# A nanobody against a glutaredoxin family protein

The surface covered by this nanobody combines a helical face with the neighbouring strands and a short loop. Acidic side chains lie along one part of it, while a histidine adjoins a stretch of alanine, proline, leucine and valine. The target is a glutaredoxin family protein from Nevskia sp., possibly a single domain of it.

Target sequence: MADTSALTLLSREGCGLCEEFHEAFAAACPDLLPRLTVADVDSRAGWAGRWGKVIPVLIDDHGTLLCETFFDEHRLRAALADGAGR

Starting nanobody: QVQLQESGGGLVQAGGSLRLSCAASGSRFGHRYMGWYRQAPGKQREFVAISNKNRTPYAGSVKGRFTISRDNAKNTVYLQMNSLEPEDTAVYYCNVYEKFLAYWGQGTQVTVSA

A model of the two together, with the target as the first chain:
Amino acid sequence: MADTSALTLLSREGCGLCEEFHEAFAAACPDLLPRLTVADVDSRAGWAGRWGKVIPVLIDDHGTLLCETFFDEHRLRAALADGAGR
Amino acid sequence: QVQLQESGGGLVQAGGSLRLSCAASGSRFGHRYMGWYRQAPGKQREFVAISNKNRTPYAGSVKGRFTISRDNAKNTVYLQMNSLEPEDTAVYYCNVYEKFLAYWGQGTQVTVSA
Repeated sequence: MADTSALTLLSREGCGLCEEFHEAFAAACPDLLPRLTVADVDSRAGWAGRWGKVIPVLIDDHGTLLCETFFDEHRLRAALADGAGR
Repeated sequence: QVQLQESGGGLVQAGGSLRLSCAASGSRFGHRYMGWYRQAPGKQREFVAISNKNRTPYAGSVKGRFTISRDNAKNTVYLQMNSLEPEDTAVYYCNVYEKFLAYWGQGTQVTVSA
């Protein structure tokens, strides 16, 4: 089954803010957790160049920024509700 | 790499109880959260319960009937399911987070007959 709503948390080993973001996501949005993939921001040059100094960053499968730095449930859910360009 | 083994599923009549277990192996570190999800035929996987650092959220449909618990020394999460209903029939998956990765088990079937 195709995943039409994948969410990607861009992260890096040793990033304490990234771990805190993930924990907050899991506590507030357990319904969305199956859609979440955690990826190394440095695994793609496009991600590293654009996002590598500003992680954690949560993006959709179009590369759209959904939430950054500190997890914000309201911002995330609003962004998903507005996602006509999903 | 973390490996997850669910157990405790089976066939039970409505009103009955089951206790699911999920043991995590392949890591010496405790997990920041462990949880349960389920997937009924033809439906998307849905949240059941998570044991997190300071919170233990439950899906509304199971609140009061299901209880999640952990034994950190055994790296194991449990789901006590009471007052089971046919609508609880699903494959139940455990989920853990360790370092940067979320891990999922292969699932255990729970079937509740009317």

Numbering runs sequentially along each chain, without an antibody scheme. All structures here are computed, and so is every verdict on whether a substitution strengthens, weakens or maintains binding. Each variant is built on the best design so far, called the template, and compared with it.

At the start, the binder's CDR1 places Arg32 beside target Glu19 and Glu23, and Tyr33 against target His22, Ala26 and Leu33. CDR2 and the framework cover the region around target Pro30, and CDR3 reaches toward the loop bearing target Arg12 and Glu13.

## CDR2 and CDR3 on either side of the site

The first variant combines P57Y with F100V and is predicted to be harmful. In the template, binder Pro57 only grazes target Ala27, whereas Phe100 rests against target Arg12, Glu13 and Val38. Valine may be too short to cover that surface, but the variant has no reliable modelled placement, so neither substitution can be singled out.

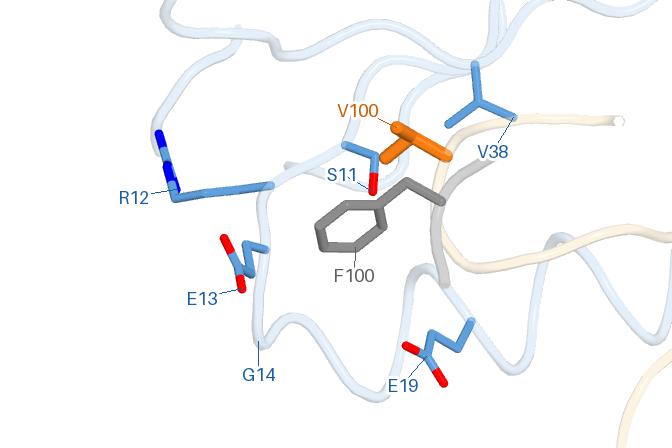
F100V, with the variant laid onto the earlier design's pose, near target Arg12, Glu13 and Val38; in the close-ups the old side chain is gray, the new one orange and target residues blue. In every panel, a dashed line is a polar contact in that particular model; the text follows the consensus of the predictions, so the two can differ.

Together, N52V, K53S and A102F are predicted to be helpful. In CDR2, valine trades a hydrogen bond to the backbone of target Glu23 for nonpolar contact with Glu23 and Ala27. Serine hydrogen-bonds to Glu23 where lysine had no lasting partner, although binder Arg55 leaves target Ala27. In CDR3, the previously unengaged position 102 now sets a phenyl ring against target His22, Leu33, Leu36 and Val38. Covering this largely hydrophobic patch is a plausible source of the gain, though the contributions cannot be separated. All three enter the template.

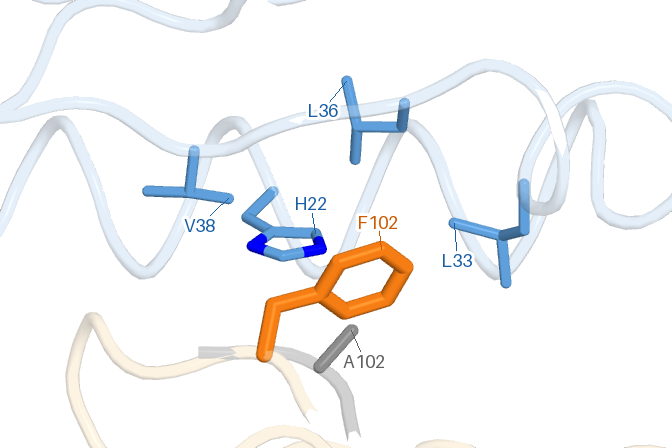
A102F beside target His22, Leu33, Leu36 and Val38.

## CDR1 and the aromatic side chains

The combination of R32I, Y33R and F100L is predicted to be very harmful. Binder Arg32 forms salt bridges with target Glu19, Glu20 and Glu23, which isoleucine cannot do. Arginine at 33 puts a charge where tyrosine lay against target Ala26 and Leu33, and leucine replaces the ring touching target Glu13. These are possible causes only, since the variant finds no dependable binding position.

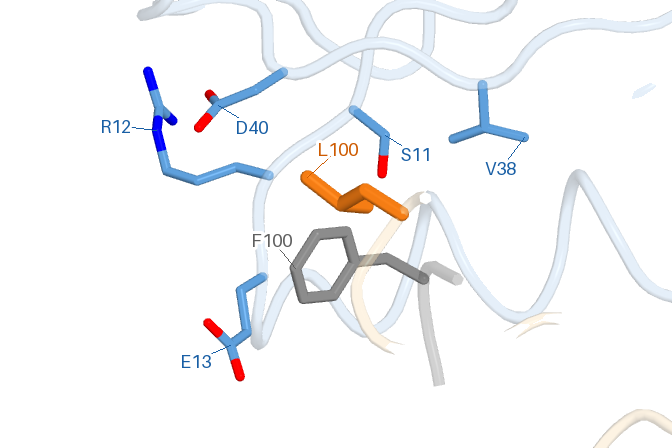
F100L with target Ser11, Arg12, Glu13, Val38 and Asp40.

R32H, V52K and F102T, made together, are likewise predicted to be strongly harmful. Histidine is shorter than arginine and mostly uncharged, a poor substitute beside the target's glutamates. Lysine brings charge to valine's place by target Glu23 and Ala27, and threonine offers the hydrophobic patch far less surface than phenylalanine. The geometry is again too uncertain to show which matters most.

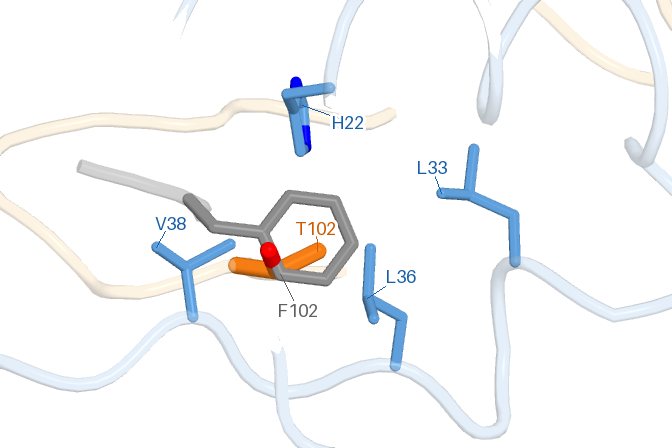
F102T near target His22, Leu33, Leu36 and Val38.

For Y33V with Y97T and F102G, the prediction is harmful. Binder Val33 still touches target His22 and Ala26 but loses tyrosine's hydrogen bond to His22 and its reach to Leu33. Thr97 keeps target His22 and gives up Glu19, while Gly102 leaves the hydrophobic patch altogether. Binder Phe100 picks up target Val38, Ala39 and Asp40, apparently too little to repay the removal of three rings.

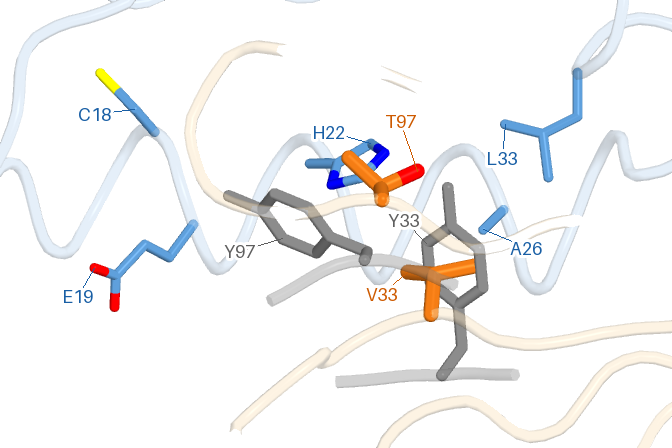
Y33V and Y97T among target Glu19, His22, Ala26 and Leu33.

Pairing Y33L with F100L is predicted to be harmful. The binder's leucine at 33 retains target Ala26 and Leu33 but no longer touches or hydrogen-bonds to His22. The leucine at 100 shifts from target Glu13 to Val38 and Asp40, and binder Tyr97 also meets Val38. Keeping these side chains hydrophobic is apparently not enough, so shape probably matters at one or both positions.

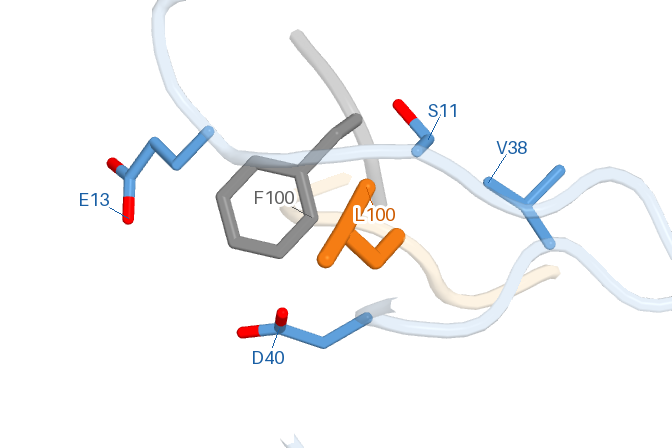
F100L between target Glu13, Val38 and Asp40.

A variant carrying Y33A and Y97L is predicted to be harmful. Alanine at 33 merely brushes target Ala26, abandoning His22 and Leu33. Leucine at 97 stays against target His22 and exchanges Glu19 for Glu23. The larger loss of contact is at 33, making it the likelier cause, and the template keeps both tyrosines.

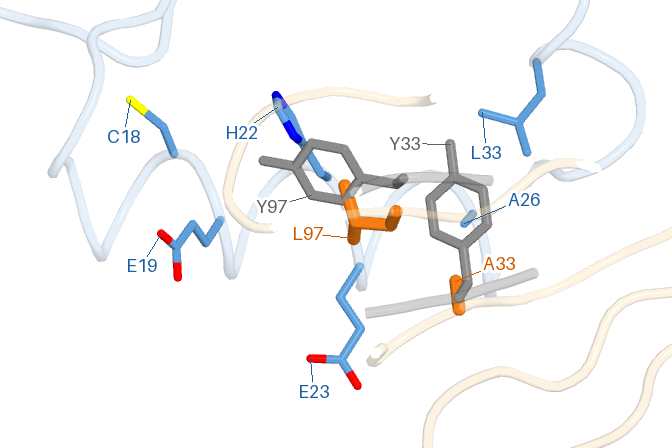
Y97L and Y33A with target Glu19, His22, Glu23, Ala26 and Leu33.

## CDR3 along the target's loop and strands

On its own, L101W is predicted to be helpful. Neither leucine nor tryptophan makes sustained contact with the target, so direct contacts do not explain the result. The neighbouring binder residue Phe100 does gain target Val38 and Asp40, which suggests that the bulky indole alters how CDR3 sits. Trp101 joins the template.

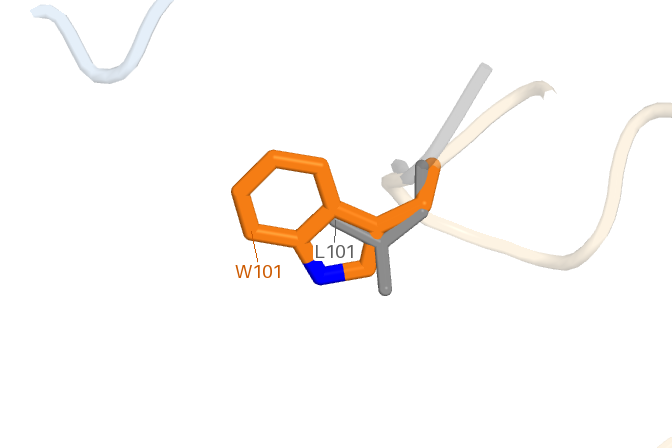
L101W, with no target residue close enough to be drawn.

Y97L combined with F100I is predicted to be very helpful. Binder Leu97 again lies against target His22 and Glu23 in place of Glu19 and His22. Ile100 keeps the ring's contacts with target Ser11, Arg12 and Glu13, but turns from Val38 and Asp40 to Glu19 and His22, and its backbone hydrogen-bonds to His22. Nearby, binder Trp101 gains a hydrogen bond to target Glu13, and Phe102 reaches Ala26.

These gains come despite the loss of binder Arg32's salt bridge to target Glu19 and Tyr33's hydrogen bond to His22. The smaller aliphatic side chains may let CDR3 settle more closely between the target's loop and helix. Both are carried forward, with the credit belonging to the pair. Y97L has now appeared in both a loss and a gain, which shows how little a combined result says about one substitution.

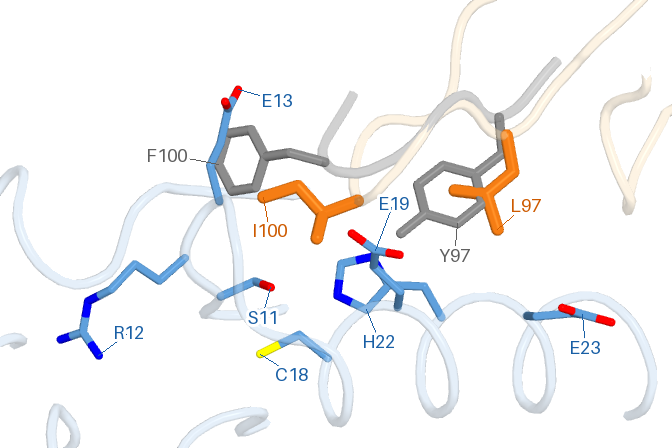
F100I and Y97L with target Ser11, Arg12, Glu13, Glu19, His22 and Glu23.

The set F29S, Y33A and F102Y is predicted to be harmful. Binder position 29 is out of steady contact before and after. Ala33 keeps only a faint touch on target Ala26 and loses Leu33, while Tyr102 adds a hydrogen bond to the backbone of target His22 but leaves Ala26. Binder Arg32 regains target Glu19, Ile50 meets Ala26, and Arg45 loses Pro34. The new polar contacts seem not to offset the thinner nonpolar cover.

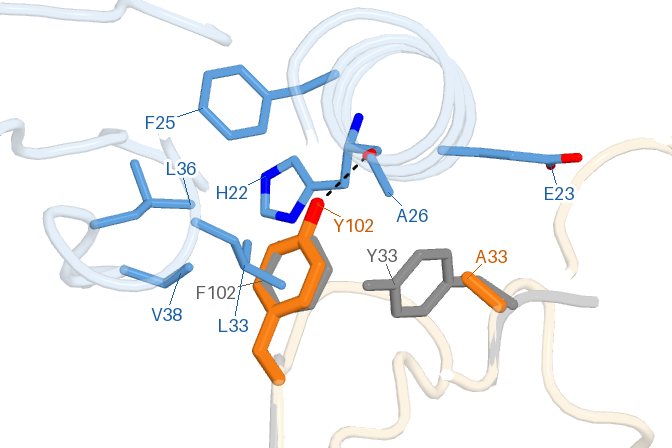
F102Y and Y33A near target His22, Ala26, Leu33, Leu36 and Val38.

The single substitution I100T is predicted to be severely harmful. Threonine hydrogen-bonds to target Glu19 and the backbone of Gly14, and still touches Glu13. However, it loses isoleucine's contacts with target Ser11, Arg12 and His22, including the backbone hydrogen bond to His22, while binder Trp101 picks up target Ala39 and Asp40. Both residues are β-branched, so the result points to isoleucine's larger nonpolar surface. Hydrogen bonds often yield little when their partners must first give up water.

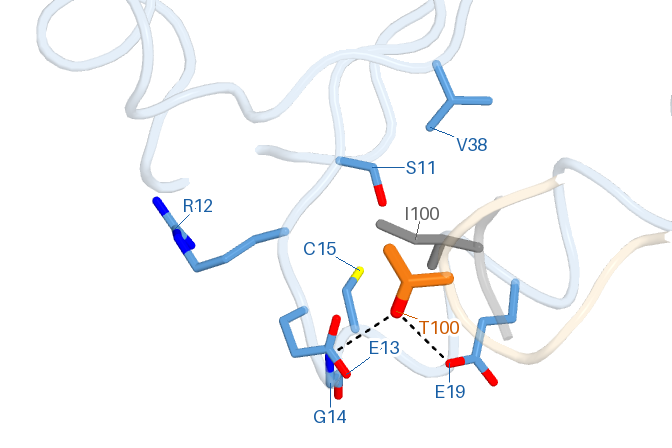
I100T with target Ser11, Arg12, Glu13, Gly14 and Glu19.

When I100T is accompanied by L97I and F102L, the variant is predicted to be harmful. Binder Ile97 keeps target His22 and Glu23. This time Thr100 preserves the backbone bond to His22, hydrogen-bonds to target Ser11 and touches Cys18 and Glu19. Leu102 reaches target His22 and Leu33 but not Ala26, Leu36 or Val38. The retained backbone bond, or a new salt bridge from binder Lys99 to target Glu13, may explain why the loss is milder than with I100T alone.

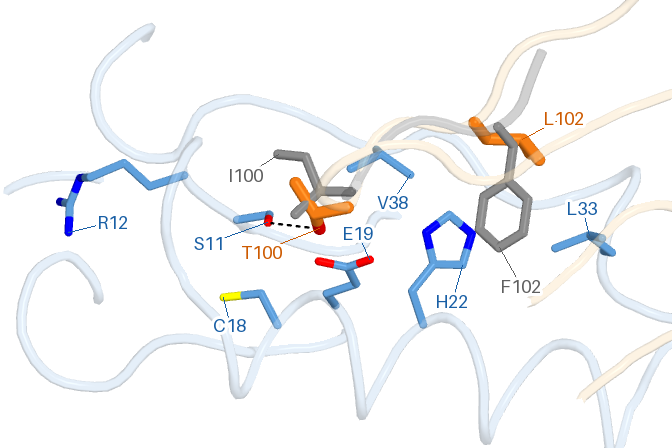
I100T and F102L with target Ser11, Cys18, Glu19, His22, Leu33 and Val38.

Y33M, N95Y and I100G are predicted to be highly harmful as a group. Binder Met33 touches target His22 instead of Ala26 and Leu33, and Tyr95 firms up a marginal contact with that leucine. Gly100 has only a backbone hydrogen bond to target Ser11, and binder Trp101 loses its bond to Glu13. Framework contacts with target Pro30 and Pro34 also thin out. Glycine removes a side chain and adds flexibility, either of which could unsettle CDR3.

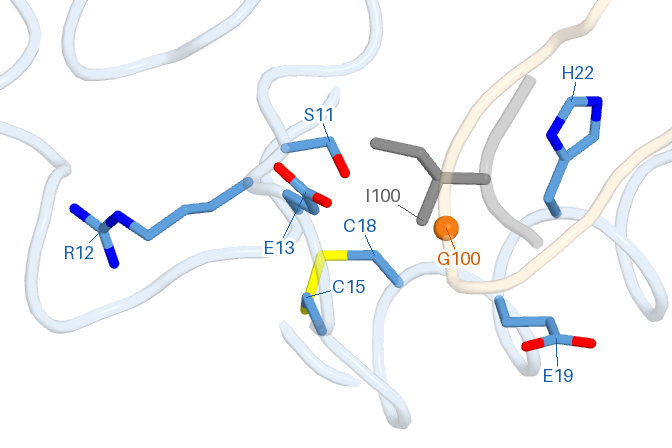
I100G with target Ser11, Arg12, Glu13, Glu19 and His22.

The prediction for Y33S with I100P and F102W is very harmful. Binder Ser33 scarcely reaches target Ala26. Pro100 touches only target Glu13, and proline has no amide hydrogen to donate from its backbone. Trp102 hydrogen-bonds to target His22 and covers most of the patch, though not Leu36, while binder Trp101 loses its bond to Glu13. With so much lost at 33 and 100, tryptophan at 102 cannot be judged separately.

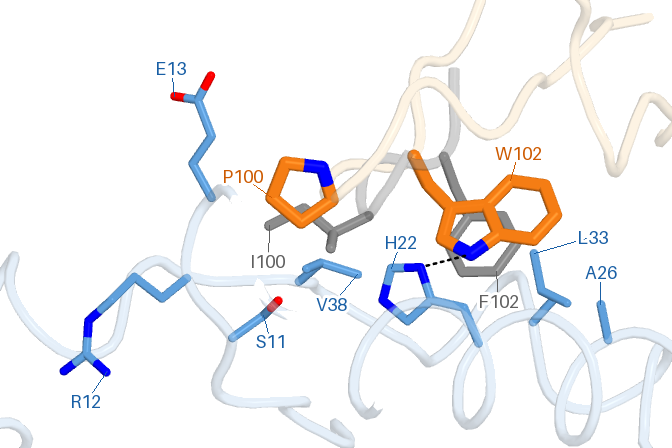
I100P and F102W with target Glu13, His22, Ala26, Leu33 and Val38.

## The patch beside His22 and the target's acidic rim

F102Y alone is predicted to be harmful. Tyrosine keeps phenylalanine's contacts with target His22, Ala26, Leu33, Leu36 and Val38, and adds a hydrogen bond to the backbone of His22. The contacts therefore do not account for the decline. One possibility is that burying a hydroxyl in this nonpolar setting costs more than the bond returns.

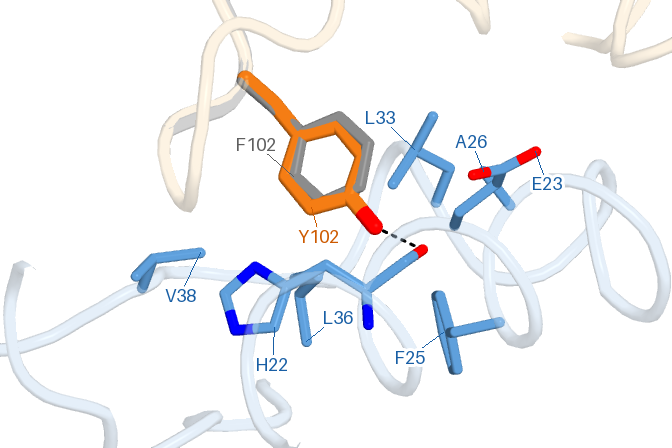
F102Y with target His22, Ala26, Leu33, Leu36 and Val38.

Y33I together with F102N is predicted to be markedly harmful. Binder Ile33 touches target Glu23 in place of Ala26 and Leu33, and the small, polar Asn102 keeps only target His22 and Leu33. Binder Val52 also loses target Ala27, and Ile100 loses Glu13 and His22. Removing both rings appears to loosen the surrounding interface.

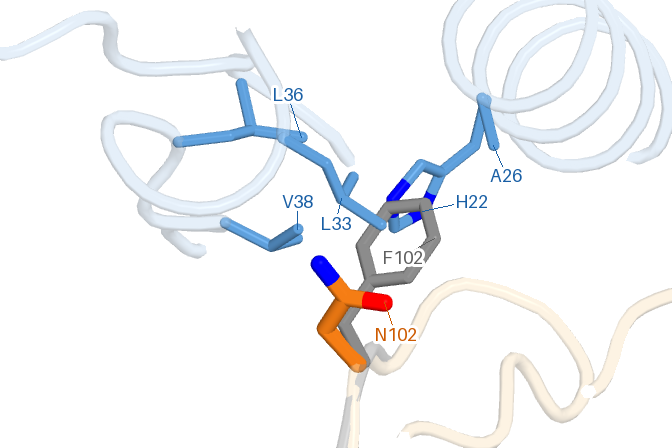
F102N near target His22, Ala26, Leu33, Leu36 and Val38.

The pair R32Y and K99Y is predicted to be very harmful. Binder Tyr32 still lies against target Glu23 but cannot form arginine's salt bridge. Tyr99 touches target Glu13 and Glu19 and hydrogen-bonds to the backbone of Gly14, where lysine only skirted Glu19. Meanwhile, binder Ile100 loses target Arg12 and Phe102 loses His22. Taking two positive charges away from an acidic surface, and perhaps displacing CDR3, probably outweighs the added contact.

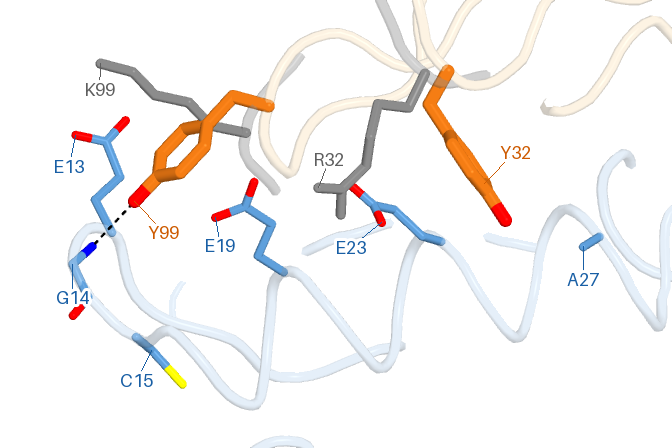
K99Y and R32Y with target Glu13, Gly14, Glu19 and Glu23.

## The assembled interface

The best design carries N52V, K53S, Y97L, F100I, L101W and A102F. It is predicted to bind far better than the starting nanobody, and its interface is modelled with confidence.

Final nanobody: QVQLQESGGGLVQAGGSLRLSCAASGSRFGHRYMGWYRQAPGKQREFVAISVSNRTPYAGSVKGRFTISRDNAKNTVYLQMNSLEPEDTAVYYCNVLEKIWFYWGQGTQVTVSA

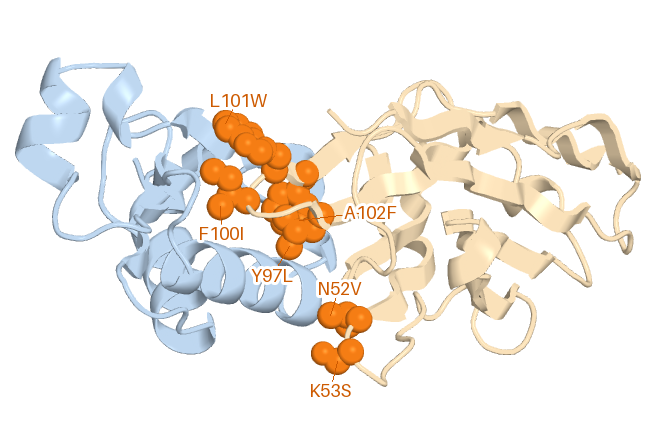
The whole final complex, with the target pale blue, the binder pale orange and the side chains that differ from the start as orange spheres.

## What this target wants from a binder

The predictions favor a nonpolar core supplied by CDR3. Binder position 102 does best with phenylalanine against target His22, Ala26, Leu33, Leu36 and Val38. Position 100 does best with isoleucine between the target's loop and helix, its backbone bonded to His22, alongside leucine at 97. Tryptophan is favored at 101, where it ends up touching target Val38 and hydrogen-bonding to Glu13.

Around this core, the predictions favor keeping binder Tyr33 over target Ala26 and Leu33, and Arg32 paired with Glu23, although both were only changed in combination. Val52 and Ser53, also supported as part of a group, suit the helix around target Glu23 and Ala27. Binder Tyr37, Arg45, Phe47 and Ile50 cover the region of target Pro30 and Pro34 and were never varied.

The clearest things to avoid are threonine at 100 and tyrosine at 102, each predicted to be harmful alone despite new hydrogen bonds. Combined variants also argue against shrinking 33 or 102, placing glycine or proline at 100, and stripping positive charge from beside the target's glutamates.